A tyrosine near the amino terminus of the target, the HTH-type transcriptional repressor YtrA from Oceanivirga, was the lone aromatic residue in a mostly helical site, against which an antibody Fv was varied. Every structure and every effect on binding described here was predicted by computation, and none was measured.

Target sequence: MEFNNKSPIYIQIVDEIIDDIIKKKYVAGEKMISIRDLAVKYTINQNTAMKCLKELELLGIIENRRGIGYFLTEDSKKISSLKKEKVKTSIKNFIKDMSVAGFTKDEIIELIEKEYE

Starting Fv: VH: DVQLQESGPSLVKPSQTLSLTCSVTGDSIENGQGSWIRKFPGNRLEYMGYVIIYGLAVYNPSLKSRISITRDTSKNQYYLDLNSVTTEDTATYYCANLLNDYWGQGTLVTVSA VL: DIVLTQSPATLSVTPGNSVSLSCRASQSVNTELHWYQQKSHESPRLLIKAASTLESGIPSRFSGSGSGTDFTLSINSVETEDFGMYFCQQLLVPPQTFGGGTKLEIK

Here is the predicted structure of the unmutated complex.
């Protein structure tokens, strides 16, 4: 994975894990990637990997079961809310880009409808 | 140059909500972290919490029931709301990024009747 | 939360002498510990990151050491500009708590 220099690395990894959760790579209550495997996957030190998983725990997205590891929350409302916020952000960025390019709302809607054909 | 500047009231009455704004210039907050820290009169620092992408926030458990940290990426601002304040919330409030590379100048908020 | 205990609370020193400040963590923070200086009416200023890495622009008379739970900030040949508050902060486990501080004052 390539990291950009504008965001803290742990934020970028947290965002990647959120994407995996939204894509249903994990089901509710499933065991998450370990600290060691996360560190290997992203070529980061174990302190950074630990920070990423602890961040997700404090956000309520994953749960620590002492001596076993981290597990995806059973709280389906938390996951649904997270997906909603990520989609909202993507829509805001899309609208901003189209407005900068000079498209009106009606033109954008027409283009979207055309792509669904 | 990234600069952070706190703004808001300098005097708040007990039981009211303290509301502060952190205005960021020199970089976008879209992929950043906005932290709030306060310094009490006895020189003790307390990390209050932070907000990151998608409005995800982590709070100090001691404040969890009273605190809200939010952001508006279109205004490039972070916000702190602290509910139900008492005189014990009198402090200098700072906004900062997670790595503590940049701090605001701080704003003194006094809570008194 | 990880509790950071700084000692002593106040340290009186004559300029030219050397001092050491202690920060002890309630559990291991590996090397994820920063040291800050805060003078009156100023924002905190980062001195040492990751226990021992001197921040750019900080005089070489400052140094940091330690890992796990016990950390030390050393100031070799204290200057008058060094008086003020010193804080440690752990960054391994959110929330990134601060220590209670050590006041360095003129003897």

Residues were numbered sequentially along each chain. In the starting design, the first baseline, that target tyrosine, Tyr10, formed a hydrogen bond with heavy-chain Gln33. CDR-H2 supplied much of the interface, while CDR-L3 lay against target Asn47, Met50, Lys54 and Leu58.

The first step put tryptophan in place of heavy-chain Leu98 and phenylalanine in place of light-chain Pro94, and predicted binding was on par with the baseline. The indole in CDR-H3 packed against target Ser7 and Pro8, where leucine had made no stable contact. The phenylalanine in CDR-L3 kept target Leu58 but lost Lys54. Neither substitution was retained.

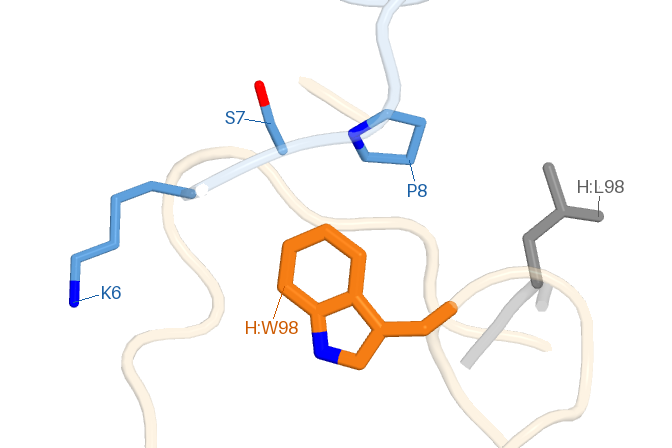
Tryptophan (orange) in place of heavy-chain Leu98 (gray) is shown with target Lys6, Ser7 and Pro8 (blue), the old binder overlaid on the new pose. Dashes in these pictures mark polar contacts in a single prediction; the text counts only contacts that most of the models share.

With glutamate in place of light-chain Pro94 and arginine in place of light-chain Pro95, the Fv was predicted to bind about as tightly as the baseline, which stood. Glutamate kept the contact with target Leu58 but not Lys54, and arginine found no lasting partner. These CDR-L3 prolines therefore seemed dispensable.

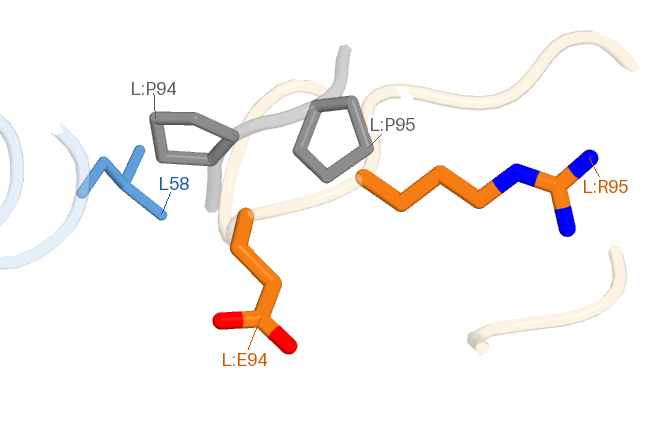
Glutamate and arginine in place of light-chain Pro94 and Pro95 are shown with target Leu58, the old binder overlaid on the new pose.

Carrying asparagine in place of heavy-chain Tyr50 and aspartate in place of light-chain Thr31, the modelled complex appeared as stable as the baseline. The shorter CDR-H2 side chain lost its hydrogen bond and packing with target Glu55, and the CDR-L1 position no longer grazed target Asn47. The pose shifted, and new contacts, including a salt bridge from light-chain Glu32 to target Lys51, may have compensated. The pair was not kept.

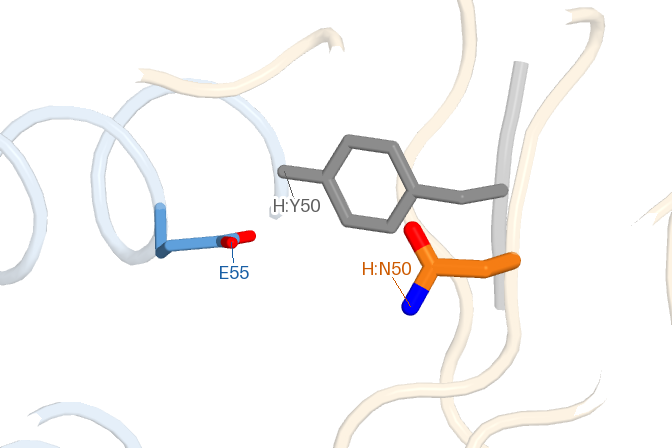
Asparagine in place of heavy-chain Tyr50 is shown with target Glu55.

For arginine in place of both heavy-chain Val58 and light-chain Pro94, computed affinity was far lower, and the variant was dropped. The valine had rested on target Leu58 and Leu59, and the proline on Lys54 and Leu58. The variant could not be placed reliably, but long cationic side chains plausibly suited this lysine-flanked hydrophobic patch poorly.

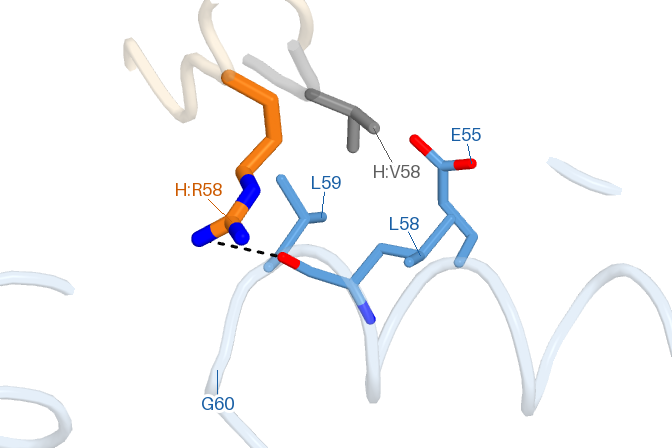
Arginine in place of heavy-chain Val58 is shown with target Glu55, Leu58, Leu59 and Gly60.

When histidine was put in place of heavy-chain Glu30 and leucine in place of heavy-chain Ile52, predicted affinity fell. Histidine lost the CDR-H1 hydrogen bond to target Asn93. Leucine packed against target Ile11 and Leu59, where isoleucine had only brushed Ile11, but the pose moved and heavy-chain Gln33 lost its bond to target Tyr10. The losses may have outweighed the new packing, and the baseline stood.

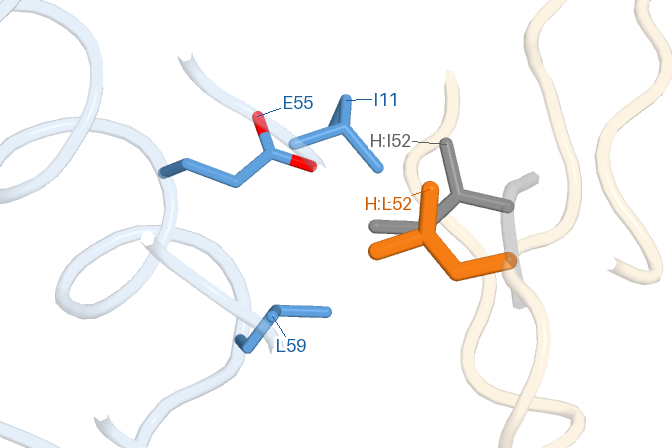
Leucine in place of heavy-chain Ile52 is shown with target Ile11, Glu55 and Leu59.

Lysine in place of heavy-chain Gln33 gave a binder expected to match the baseline. This CDR-H1 position exchanged its hydrogen bond to target Tyr10 for marginal contact with Tyr10 and Glu55, while heavy-chain Ile52 settled against target Glu55. The trade was apparently even and was not adopted.

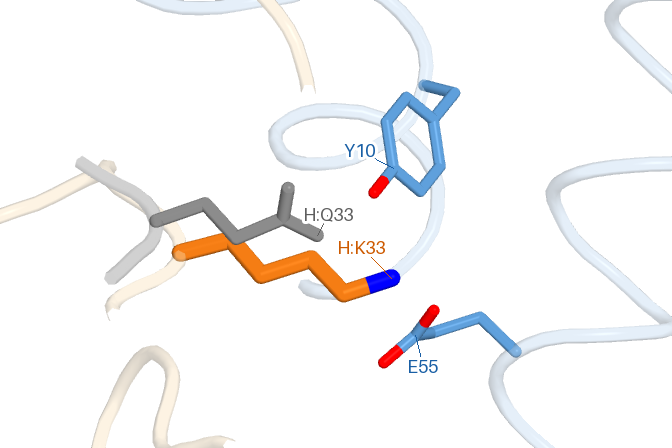
Lysine in place of heavy-chain Gln33 is shown with target Tyr10 and Glu55.

The next step assessed leucine in place of heavy-chain Tyr50 and arginine in place of heavy-chain Tyr54, and predicted binding was far weaker. No dependable pose emerged, and the pair was discarded. Tyr54 had hydrogen-bonded to target Asp15 and Lys86 while packing against them and against Ile18, Glu85 and Thr89. Because asparagine had been tolerated at position 50, losing Tyr54 was the likelier cause, although neither substitution was isolated.

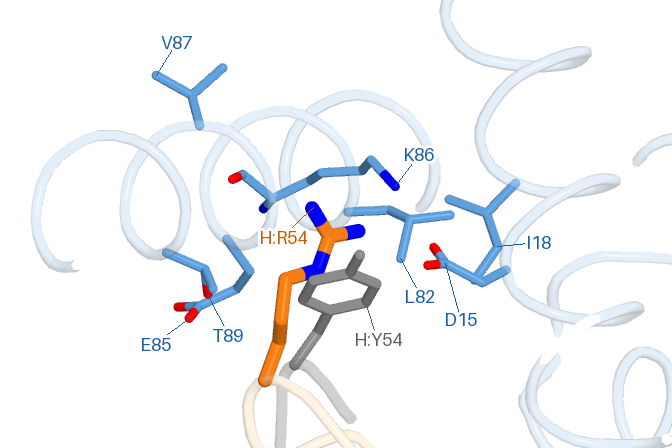
Arginine in place of heavy-chain Tyr54 is shown on the earlier pose with target Asp15, Ile18, Leu82, Glu85, Lys86, Val87 and Thr89.

With tyrosine in place of heavy-chain Asn31 and phenylalanine in place of light-chain Pro94, the Fv was predicted to bind more tightly and became the baseline. The CDR-H1 tyrosine packed against target Ser7, which asparagine had only skimmed, and phenylalanine again kept target Leu58 without Lys54. Added aromatic surface may have helped, but hydrogen bonds to target Tyr10 and Asn47 were lost elsewhere, so the contacts did not fully explain the gain.

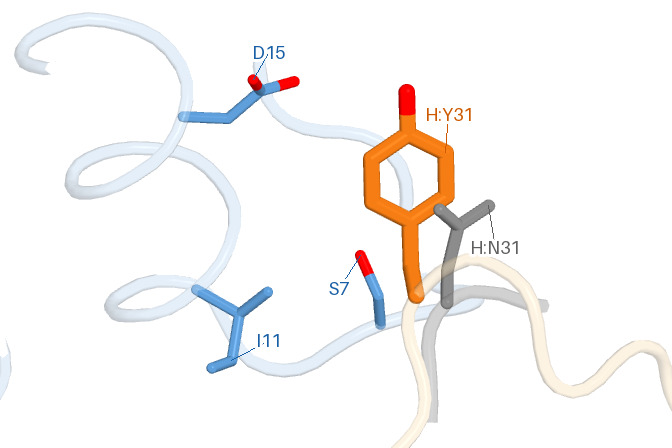
Tyrosine in place of heavy-chain Asn31 is shown with target Ser7, Ile11 and Asp15.

Carrying glutamine in place of heavy-chain Gly32 and lysine in place of heavy-chain Gln33, the modelled complex appeared more stable, and both were carried forward. Where glycine had made no lasting contact, glutamine hydrogen-bonded to the backbone of target Lys6. Lysine sat loosely by target Tyr10, Ile11 and Glu55. As lysine alone had been neutral on the earlier baseline, the gain probably involved the new glutamine, alone or in combination.

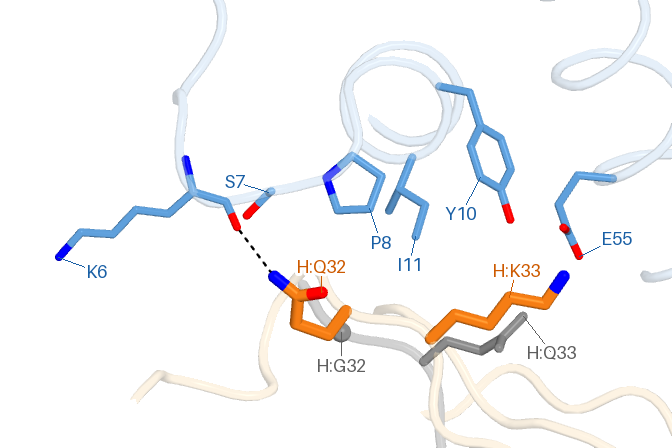
Glutamine and lysine in place of heavy-chain Gly32 and Gln33 are shown with target Lys6, Ser7, Pro8, Tyr10, Ile11 and Glu55.

For tyrosine in place of heavy-chain Asp27 and proline in place of heavy-chain Ile52, computed affinity was far lower, and neither was kept. The aspartate had grazed target Lys6 and the isoleucine had lain against target Glu55, but the variant's pose was too uncertain for comparison. Proline may have distorted CDR-H2, and removing a negative charge near the target lysine may also have mattered.

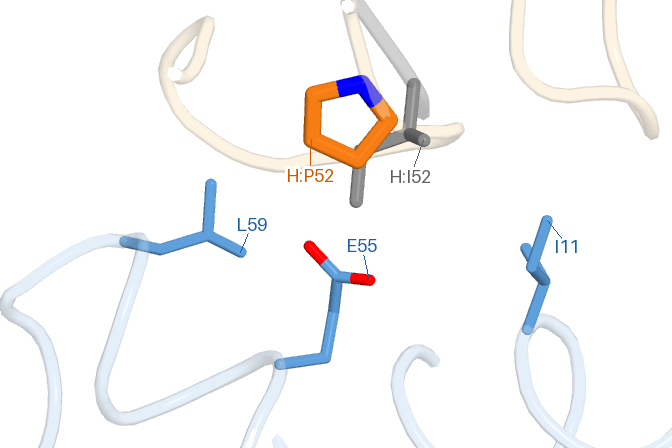
Proline in place of heavy-chain Ile52 is shown on the earlier pose with target Ile11, Glu55 and Leu59.

When aspartate was put in place of heavy-chain Leu99, predicted affinity rose, and the variant became the baseline. This CDR-H3 residue preserved leucine's packing against target Pro8 and Tyr10, adding a hydrogen bond to Tyr10 and a salt bridge with Lys51. Heavy-chain Lys33 also gained a hydrogen bond to target Tyr10. The carboxylate seemed to satisfy a hydroxyl and a positive charge that leucine could not.

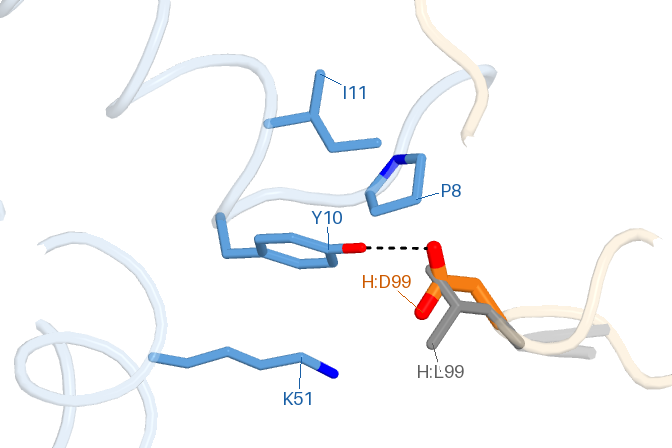
Aspartate in place of heavy-chain Leu99 is shown with target Pro8, Tyr10, Ile11 and Lys51.

Isoleucine in place of heavy-chain Tyr31 gave a binder expected to equal the baseline, and tyrosine stayed. The backbone hydrogen bond to target Ser7 and the contact with Ile11 persisted, while packing moved from Asp15 to Ser7 and Gln12. An aromatic ring thus appeared unnecessary here.

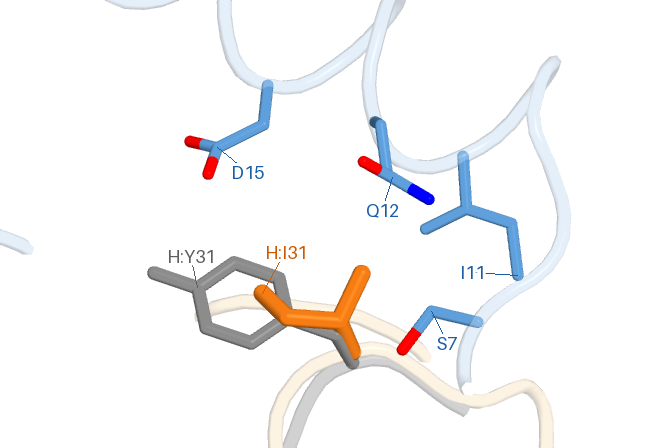
Isoleucine in place of heavy-chain Tyr31 is shown with target Ser7, Ile11, Gln12 and Asp15.

Another step assessed methionine in place of heavy-chain Ile53 and glutamine in place of light-chain Leu92, and predicted binding was on par with the baseline, which was retained. Methionine added target Ile11 and Val14 to the existing Asp15 contact, and glutamine was as peripheral as leucine. However, heavy-chain Tyr31 lost target Ile11 and Asp15, and heavy-chain Tyr54 lost target Ile18, suggesting that packing was merely redistributed.

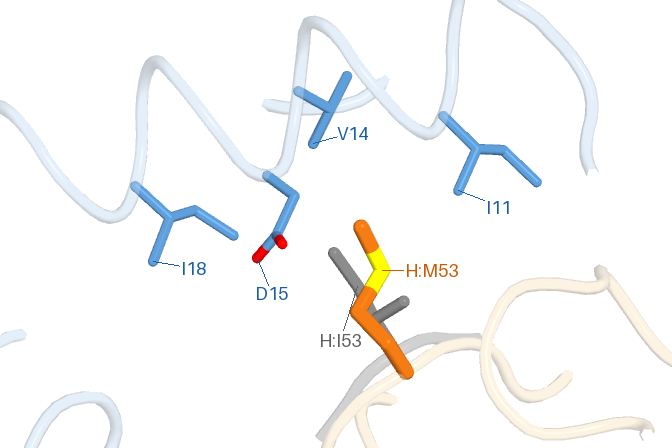
Methionine in place of heavy-chain Ile53 is shown with target Ile11, Val14, Asp15 and Ile18.

With tryptophan in place of heavy-chain Tyr54, the Fv was predicted to bind less tightly and was set aside. The indole still hydrogen-bonded to target Asp15, but lost the bond to Lys86 and the packing against Ile18 and Glu85. A tyrosine hydroxyl can both donate and accept a hydrogen bond, whereas the indole nitrogen only donates, which probably contributed along with the different ring shape.

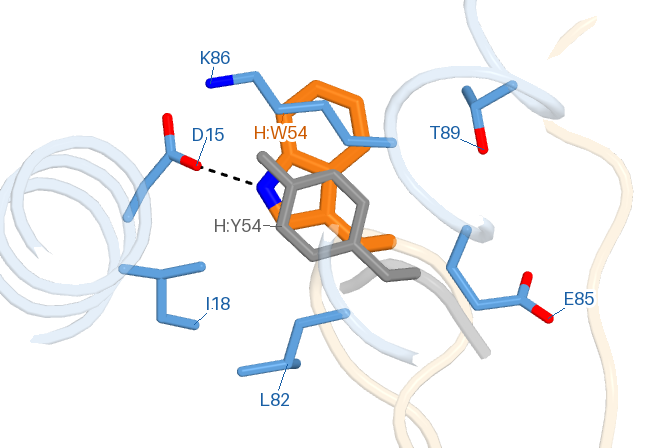
Tryptophan in place of heavy-chain Tyr54 is shown with target Asp15, Ile18, Leu82, Glu85, Lys86 and Thr89.

Carrying phenylalanine in place of heavy-chain Tyr54 and proline in place of heavy-chain Asp99, the modelled complex appeared far less stable, and the baseline stood. Phenylalanine still lay against target Ile18, Glu85 and Lys86 but had no hydroxyl to bond with Asp15 and Lys86. Proline kept only target Pro8, giving up Tyr10 and the Lys51 salt bridge. Lost polar contacts were the likely cause, though each substitution's share was unresolved.

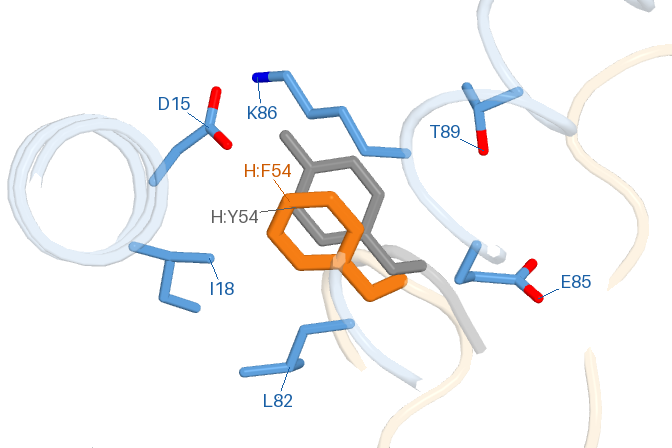
Phenylalanine in place of heavy-chain Tyr54 is shown with target Asp15, Ile18, Leu82, Glu85, Lys86 and Thr89.

The best design overall carried heavy-chain Tyr31, Gln32, Lys33 and Asp99 with light-chain Phe94. Its interface was modelled with confidence, and it was predicted to bind far better than the starting Fv.

Final Fv: VH: DVQLQESGPSLVKPSQTLSLTCSVTGDSIEYQKGSWIRKFPGNRLEYMGYVIIYGLAVYNPSLKSRISITRDTSKNQYYLDLNSVTTEDTATYYCANLDNDYWGQGTLVTVSA VL: DIVLTQSPATLSVTPGNSVSLSCRASQSVNTELHWYQQKSHESPRLLIKAASTLESGIPSRFSGSGSGTDFTLSINSVETEDFGMYFCQQLLVFPQTFGGGTKLEIK

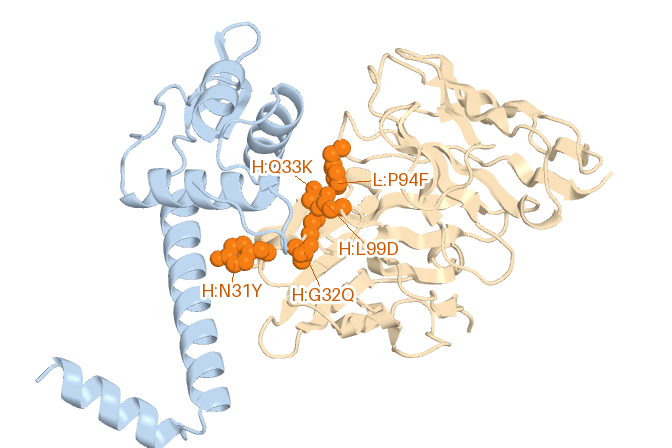
The whole final complex is shown with the target in pale blue, the binder in pale orange and the side chains that differ from the start as orange spheres.

The predictions favored an interface carried by the heavy chain. At position 54 they favored tyrosine, whose hydroxyl linked target Asp15 and Lys86, and at 99 aspartate, which engaged target Tyr10 and Lys51. Single substitutions supported both preferences. In CDR-H1, the favored combination had glutamate at 30 facing target Asn93, tyrosine or isoleucine at 31, glutamine at 32 reaching the target Lys6 backbone, and lysine at 33 pairing with target Tyr10 and Glu55. Aliphatic residues at heavy-chain 52, 56 and 58 covered target Ile11, Leu58, Leu59 and Leu82, whereas heavy-chain 50 and 53 and the light-chain loops allowed some variety. The predictions disfavored replacing heavy-chain Tyr54 and, on the evidence of paired substitutions only, placing arginines beside target Leu58, proline at heavy-chain 52 or 99, or histidine at heavy-chain 30 together with leucine at 52.